# Fitting a minibinder to a bacterial response regulator

The surface our binder covers is mostly helical: a patch of leucine, isoleucine, valine and methionine side chains, with arginines and acidic residues among them. It belongs to a bacterial two-component response regulator, and our sequence may represent just one domain of that protein.

Here is the target: MPHHIVIVEDEPVTQARLQSYFTQEGYTVSVTASGAGLREIMQNQPVDLILLDINLPDENGLMLTRALRERSTVGIILVTGRSDRIDRIVGLEMGADDYVTKPLELRELVVRVKNLLWRIDLARQAQPHTQDNCYRFAGYCLNVSRHTLERDGEPIKLTRAEYEMWWHL

And here is the starting design, an 82-residue minibinder: DDEDRLARIRRVFRRFARYLRRNGARGFDEDELRRALRRLVGDFDDDWLVDKMVRIFIYADLDDDEIERLFRIFADIFADEQ

Predicted structure:
């Protein structure tokens, strides 16, 4: 089944460009210009990933990111005109999974979307086991108490970067 | 009204950011910064946002321009908060 992507963008040329590009890539695509429109879509349909412009007409996109993360594990990629390191740090601290800067490089964005959706699909296959404190997914077991990863009962040695990636899923 | 109050918060945040930039961040521990920010925001009591701001300030190793930008971002958040 194709993933459902919601594009939250109030500029109509950019919105149409993104909708066309991701539809051609095989995704189910919904579009809206506002946070209110996003909430309506999410009430009526499952959503896998949101491309969220920080600059929305009705609310602060960073606070919307916080609200979305508090309620769900939906993929969130922030879209911003600011490329500064601090803007990225703040966006990720609010709960975004990734961020991209305008002007958009659509090929790069599609790769980021595909990679995030792959991680989301892996997490959905996992079955939490509360007595072991293990999160099981795709033949792996991530022990949240010990901060270890195992596959088929065998511990997997992780680099620091790999551990951080698995821990934040 | 609330919009005038939020504009005053933005100005105070910008002044505080300039003060920290001039005097350096080295003199603050996490608790001192949290208490100072809590007093600054007053009745807009969002412990989560204050904690995020403090954590970024302390642990992200910010230069002077990044400190000012951080405070501008959060001033705008508090000004636009519903």
């Amino acid at each position: 089944m194709p993933h459902h992507i919601v594009i939250v963008e109030d500029e109509p040329v950019t919105q149409a460009r993104l909708q066309s590009y991701f539809t051609q890539e095989g995704y189910t695509v919904s579009v809206t210009a506002s946070g209110a429109g996003l909430r309506e879509i999410m009430q009526n349909q499952p959503v896998d990933l949101i491309l969220l412009d920080i600059n929305l007409p009705d609310e602060n996109g960073l606070m919307l990111t916080r609200a979305l993360r508090e309620r769900s594990t939906v993929g969130i990629i922030l879209v911003t005109g600011r490329s500064d390191r601090i803007d990225r740090i703040v966006g990720l601290e609010m709960g975004a999974d990734d961020y991209v800067t305008k002007p958009l490089e659509l090929r790069e964005l599609v790769v980021r979307v595909k990679n995030l959706l792959w991680r989301i699909d892996l997490a959905r296959q996992a079955q939490p086991h509360t007595q072991d404190n293990c999160y099981r997914f795709a033949g792996y077991c991530l022990n949240v108490s010990r901060h270890t990863l195992e596959r088929d009962g065998e511990p997997i040695k992780l680099t620091r970067a790999e551990y951080e990636m698995w821990w934040h899923l | 009204d609330d919009e005038d109050r939020l504009a005053r918060i933005r100005r105070v945040f910008r002044r505080f950011a300039r003060y920290l930039r001039r005097n350096g961040a080295r003199g603050f521990d996490e608790d001192e910064l949290r208490r100072a920010l809590r007093r600054l925001v007053g009745d807009f009591d969002d412990d989560w946002l204050v904690d995020k701001m403090v954590r970024i300030f302390i642990y992200a190793d910010l230069d002077d321009d990044e400190i000012e930008r951080l405070f501008r971002i959060f001033a705008d958040i508090f000004a636009d908060e519903q």

Every structure and binding effect we discuss comes from computation, not experiment. The binder meets the target with its third and fourth helices and nearby loops. Each candidate makes substitutions in the best design so far, which we call the template.

## Around the target's Ile86

We begin in binder helix 4, with histidine in place of Arg69 and glutamate in place of Leu70. Both original residues rest against the target's Ile86, and Arg69 also pairs with its Asp87 while lying near the like-charged Arg82. The candidate ranks far worse, and no reliable complex emerges. Pressing a carboxylate against isoleucine is probably costly, though losing the salt bridge may matter too.

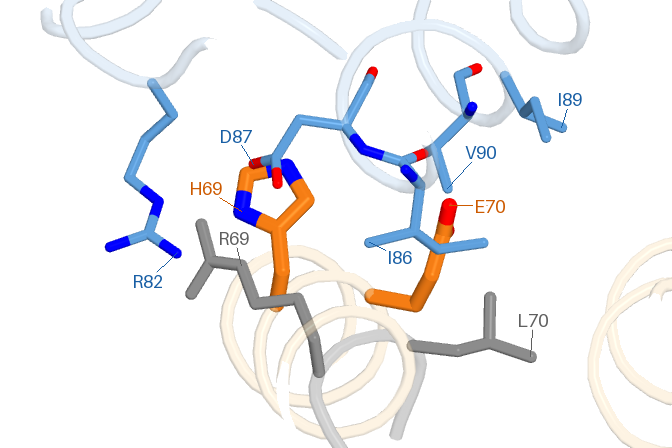
Histidine in place of Arg69 and glutamate in place of Leu70, laid onto the earlier pose, with old side chains gray, new ones orange, and target residues including Ile86 and Asp87 blue. Dashes in these pictures mark polar contacts in a single prediction; a bond that most other predictions lack is treated as absent in the text.

Next come tyrosine in place of Leu62, a binder loop residue touching the target's Ile86, and glutamine in place of Glu66, which pairs with the target's Arg85. The combination is predicted to diminish binding sharply. Its placement is uncertain, so we can only infer that the ring crowds the loop, that the charge is missed, or both.

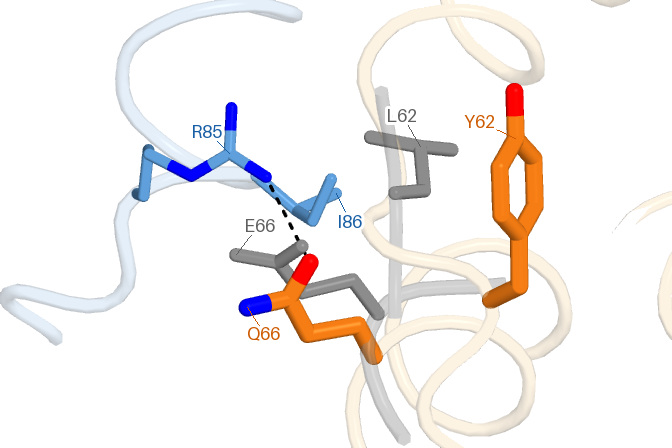
Tyrosine in place of Leu62 and glutamine in place of Glu66, beside target Arg85 and Ile86.

Now take histidine in place of Asp46 and alanine in place of Arg69. These binder residues form salt bridges with the target's Arg66 and Asp87, respectively. In silico, the candidate badly underperforms the template and finds no convincing pose. Neither replacement can keep its ion pair, and alanine probably leaves Ile86 less covered.

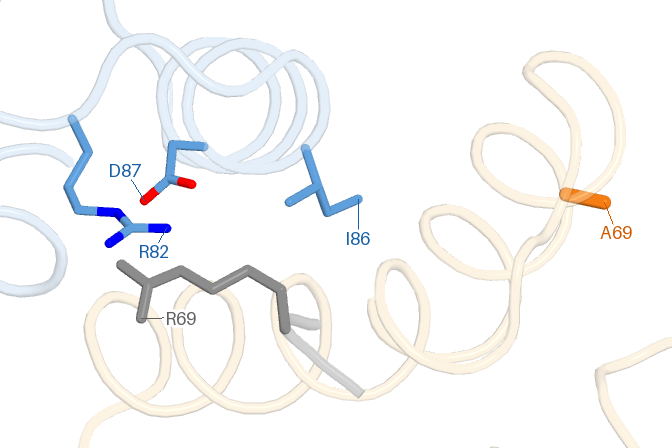
Alanine in place of Arg69, laid onto the earlier pose near target Arg82, Ile86 and Asp87.

## The methionine patch

Consider aspartate in place of Leu49 and threonine in place of Asp76. Leu49, in binder helix 3, lies against the target's Met63 and Met94, while Asp76 only grazes its Asn60. This one ranks far worse, with no dependable docking. The likelier culprit is aspartate, since methionines offer little compensation for stripping water from a charge.

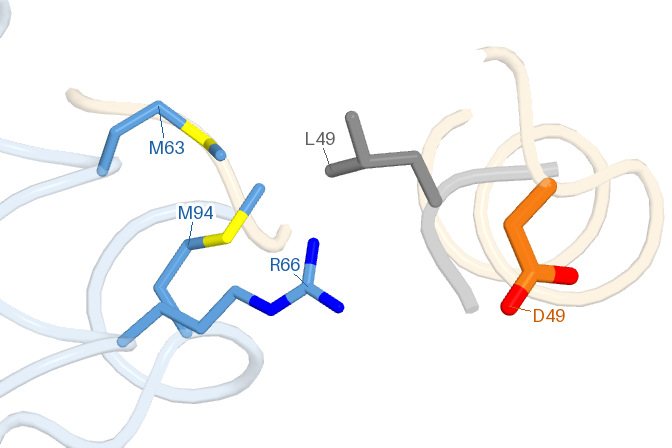
Aspartate in place of Leu49, laid onto the earlier pose near target Met63, Arg66 and Met94.

We then try phenylalanine in place of Trp48, which leans on the target's Arg66 and Met94, and leucine in place of Ile77, which touches its Met63. Together they are predicted to boost binding, and both enter the template. Phe48 keeps the same partners with a smaller ring, while Leu77 extends its reach to the target's Leu62 and Met94. Leucine branches farther from the backbone, which may suit this patch, but we cannot divide the credit.

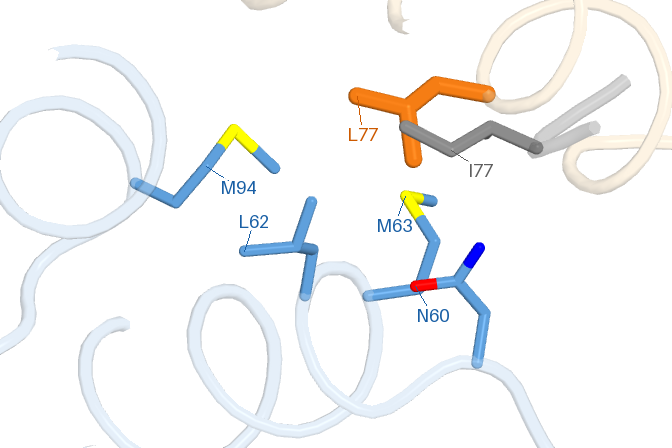
Leucine in place of Ile77, with target Asn60, Leu62, Met63 and Met94.

The following candidate has proline in place of Phe48, the ring against the target's Arg66 and Met94, and phenylalanine in place of Leu49, which now touches only Met94. It ranks far below the template, and its pose is unresolved. Proline removes the aromatic surface and may disturb helix 3, while a ring at 49 may be too bulky.

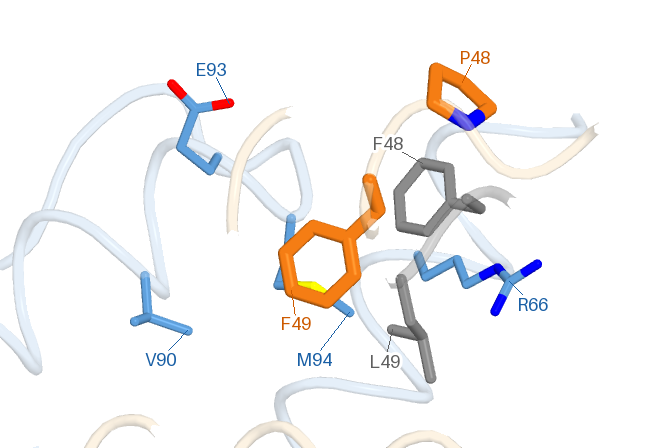
Proline in place of Phe48 and phenylalanine in place of Leu49, laid onto the earlier pose near target Arg66 and Met94.

## Along helix 4

Here we have lysine in place of Arg21, which makes no lasting target contact, and tyrosine in place of Arg69, the partner of the target's Asp87. The ranking is essentially unchanged, so the template stays. Tyr69 lies against the target's Asp84, Ile86 and Asp87 and hydrogen bonds to Asp87. Meanwhile, binder Leu62 loses Ile86 and binder Ile73 loses Asp87. Gains and losses plausibly cancel, and this salt bridge appears replaceable.

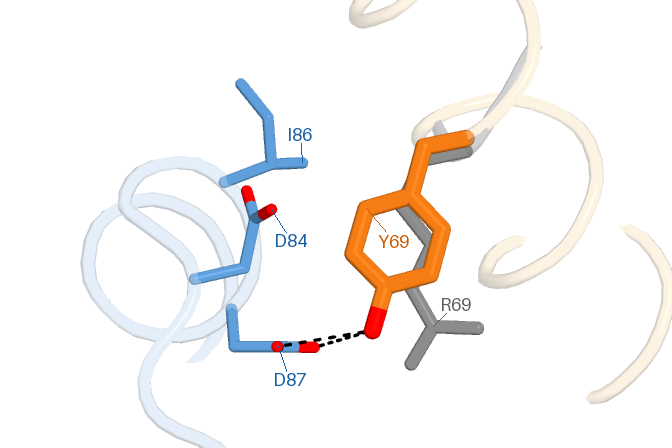
Tyrosine in place of Arg69, with the old binder laid onto the new pose beside target Asp84, Ile86 and Asp87.

Farther along, we put tyrosine in place of Phe74, which sits on the target's Val90, and phenylalanine in place of Leu77, which meets its Leu62, Met63 and Met94. Predicted binding diminishes greatly, and the binder's position becomes uncertain. Both side chains grow, and one adds a hydroxyl in greasy surroundings, so crowding or buried polarity could be responsible.

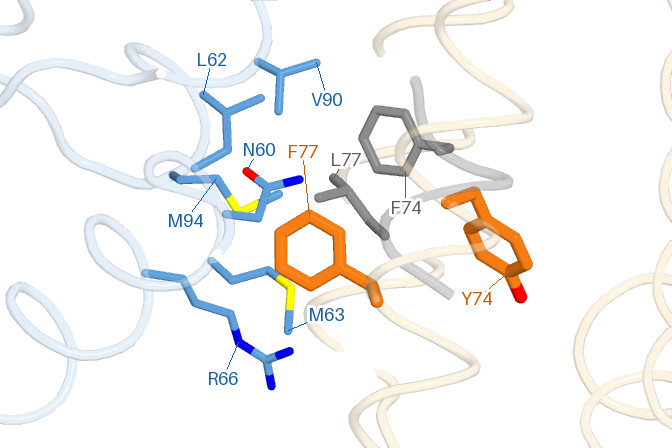
Tyrosine in place of Phe74 and phenylalanine in place of Leu77, near target Leu62, Met63, Val90 and Met94.

## Glu93 and the binder's loop

Tyrosine in place of Arg69, by the target's Asp87, returns alongside histidine in place of Lys52, which lies along the target's Glu93 and pairs with it. The candidate underperforms heavily in silico, without a trustworthy pose. Since Tyr69 was tolerated earlier, suspicion falls on His52, which is shorter than lysine and mostly uncharged.

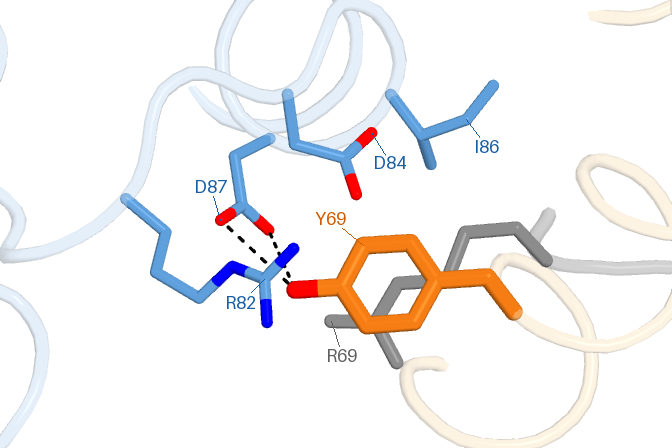
Tyrosine in place of Arg69, among target Arg82, Asp84, Ile86 and Asp87.

Now for tyrosine in place of Ala60, whose backbone hydrogen bonds to the target's Arg85, and alanine in place of Asp80, which skims the target's Asn60 and Met63. This candidate ranks better and becomes the template. Tyr60 gives up that backbone bond but covers the target's Ile89 and hydrogen bonds to Glu93, and binder Lys52 gains a bond to the Glu93 backbone. A ring with a polar tip seems well suited to this mixed surface. Ala80 remains marginal, though removing its charge could also help.

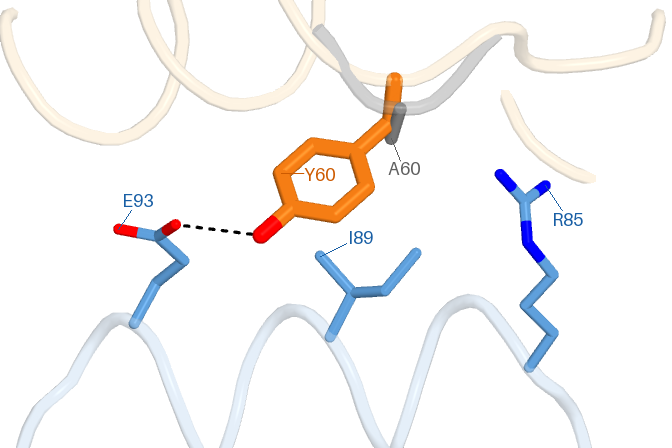
Tyrosine in place of Ala60, with target Arg85, Ile89 and Glu93.

## Across the hydrophobic face

We turn to histidine in place of Leu49, against the target's Met94, and aspartate in place of Glu66, which pairs with its Arg85 and now also touches Ile86. The result ranks far worse. Yet His49 reaches Met63 and Met94, and Asp66 keeps its partners. Binder Ile73 gains Ile86 and Phe74 gains Met94, while binder Leu62 loses Ile86 and Leu77 loses Met94. A polar ring among methionines may be unsettling the packing.

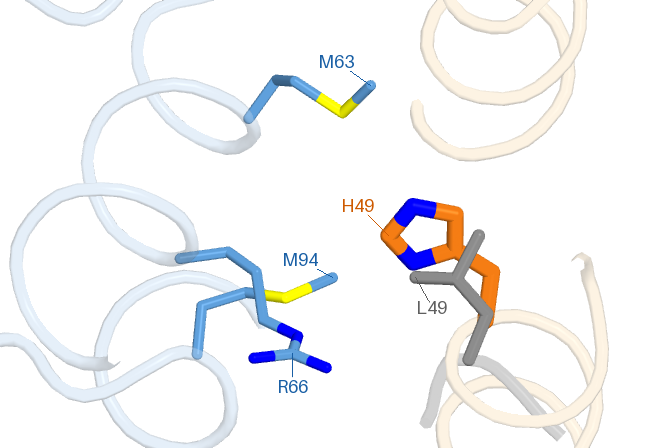
Histidine in place of Leu49, near target Met63, Arg66 and Met94.

Another candidate carries valine in place of Arg55, by now paired with the target's Glu93, and phenylalanine in place of Leu62, which touches its Ile86. It is predicted to diminish binding severely, and no clear arrangement appears. Both aromatics tried at binder position 62 accompany large losses, hinting at limited room, but each comes with a deleted salt bridge.

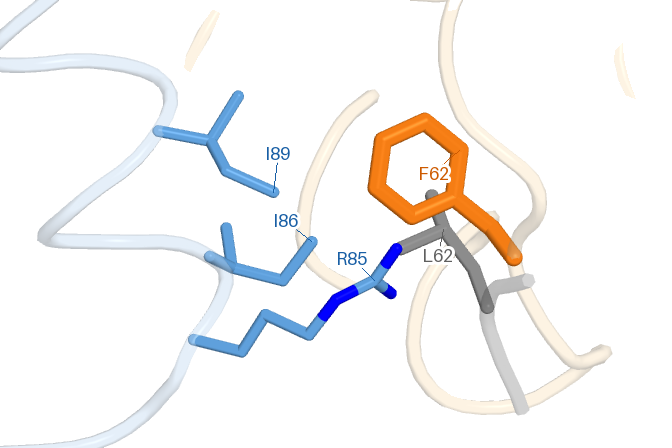
Phenylalanine in place of Leu62, near target Arg85, Ile86 and Ile89.

Next is tryptophan in place of Tyr60, which contacts the target's Ile89 and Glu93, with threonine in place of Leu77, nestled against its Leu62, Met63 and Met94. In silico, this falls far short of the template. Trp60 preserves the tyrosine's interactions. Thr77 hydrogen bonds to the target's Asn60 but keeps only Met63 of its former partners, and binder Phe74 loses Val90. The new polar bond probably cannot repay the lost hydrophobic contact.

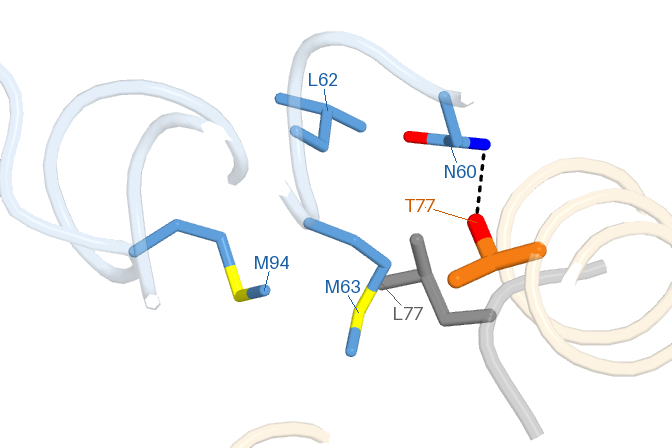
Threonine in place of Leu77, with target Asn60, Leu62, Met63 and Met94.

## The rim and beyond

We now combine threonine in place of Asp46, partner of the target's Arg66, with aspartate in place of Glu66, partner of its Arg85. The candidate ranks worse. Thr46 makes no persistent contact, while Asp66 retains Arg85 and Ile86. As in the earlier Asp66 candidate, binder Ile73 gains Ile86 and binder Leu62 loses it. Either the missing salt bridge or the shortened acid could explain the decline.

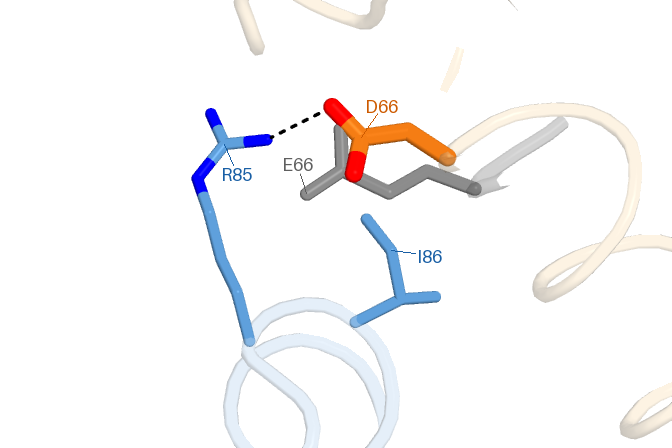
Aspartate in place of Glu66, beside target Arg85 and Ile86.

Then come tyrosine in place of Asp2, in binder helix 1, and leucine in place of Phe71, in helix 4. Neither original residue touches the target consistently. This pair outperforms the template in silico, and both substitutions are kept. The new side chains make no steady contact either, so the interface does not explain the gain. An effect on the binder's own fold is conceivable.

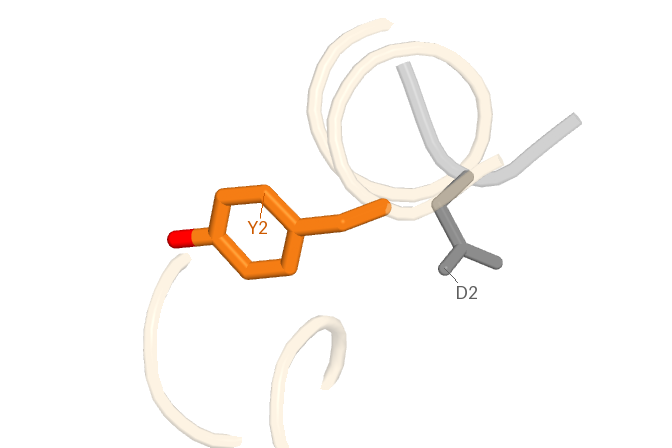
Tyrosine in place of Asp2, with no target residue near enough to draw.

We also try alanine in place of Arg5, which has no regular target partner, and glutamate in place of Asp76, at the fringe of the target's Asn60. Predicted binding is about the same, and the template stands. Ala5 makes no lasting contact, Glu76 still only brushes Asn60, and binder Arg69 loses its packing against the target's Arg82. These peripheral positions seem tolerant.

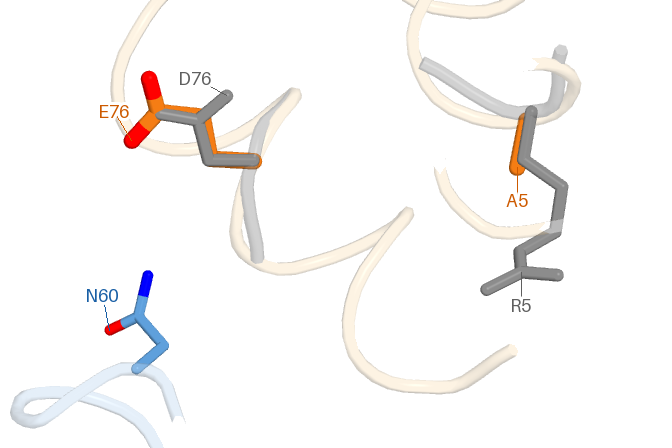
Alanine in place of Arg5 and glutamate in place of Asp76, with target Asn60.

## The whole interface

The best design carries Tyr2, Phe48, Tyr60, Leu71, Leu77 and Ala80. It ranks far better than the start, and its interface is predicted with confidence.

Its sequence is: DYEDRLARIRRVFRRFARYLRRNGARGFDEDELRRALRRLVGDFDDDFLVDKMVRIFIYYDLDDDEIERLLRIFADLFAAEQ

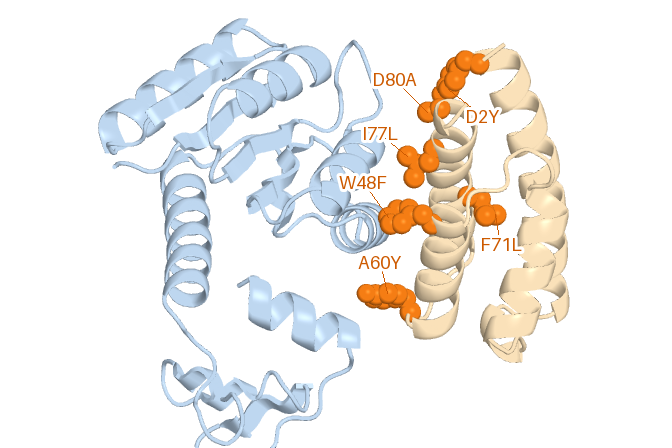
The final complex, with the target pale blue, the binder pale orange, and side chains that differ from the start as orange spheres.

So what does this target want? Because the substitutions came in pairs, single-position preferences remain inferences. The predictions favor closely fitted hydrophobic residues: binder Phe48, Leu49 and Leu77 on the target's methionine patch, Ile56, Ile73 and Phe74 around its Val90, and binder Leu62 and Leu70 on its Ile86. At binder position 60, they favor an aromatic that covers the target's Ile89 and donates a hydrogen bond to Glu93.

Around that core, they favor complementary charges. Binder Asp46 and Glu81 pair with the target's Arg66, binder Glu66 with its Arg85, and binder Lys52 and Arg55 with its Glu93. Binder position 69 accepts arginine or tyrosine, both able to cover the target's Ile86 and bond to Asp87.

The predictions argue against polar or charged residues at binder positions 49, 70 and 77, larger side chains at 49, 62, 74 and 77, proline at 48, and giving up a salt bridge with nothing to replace it.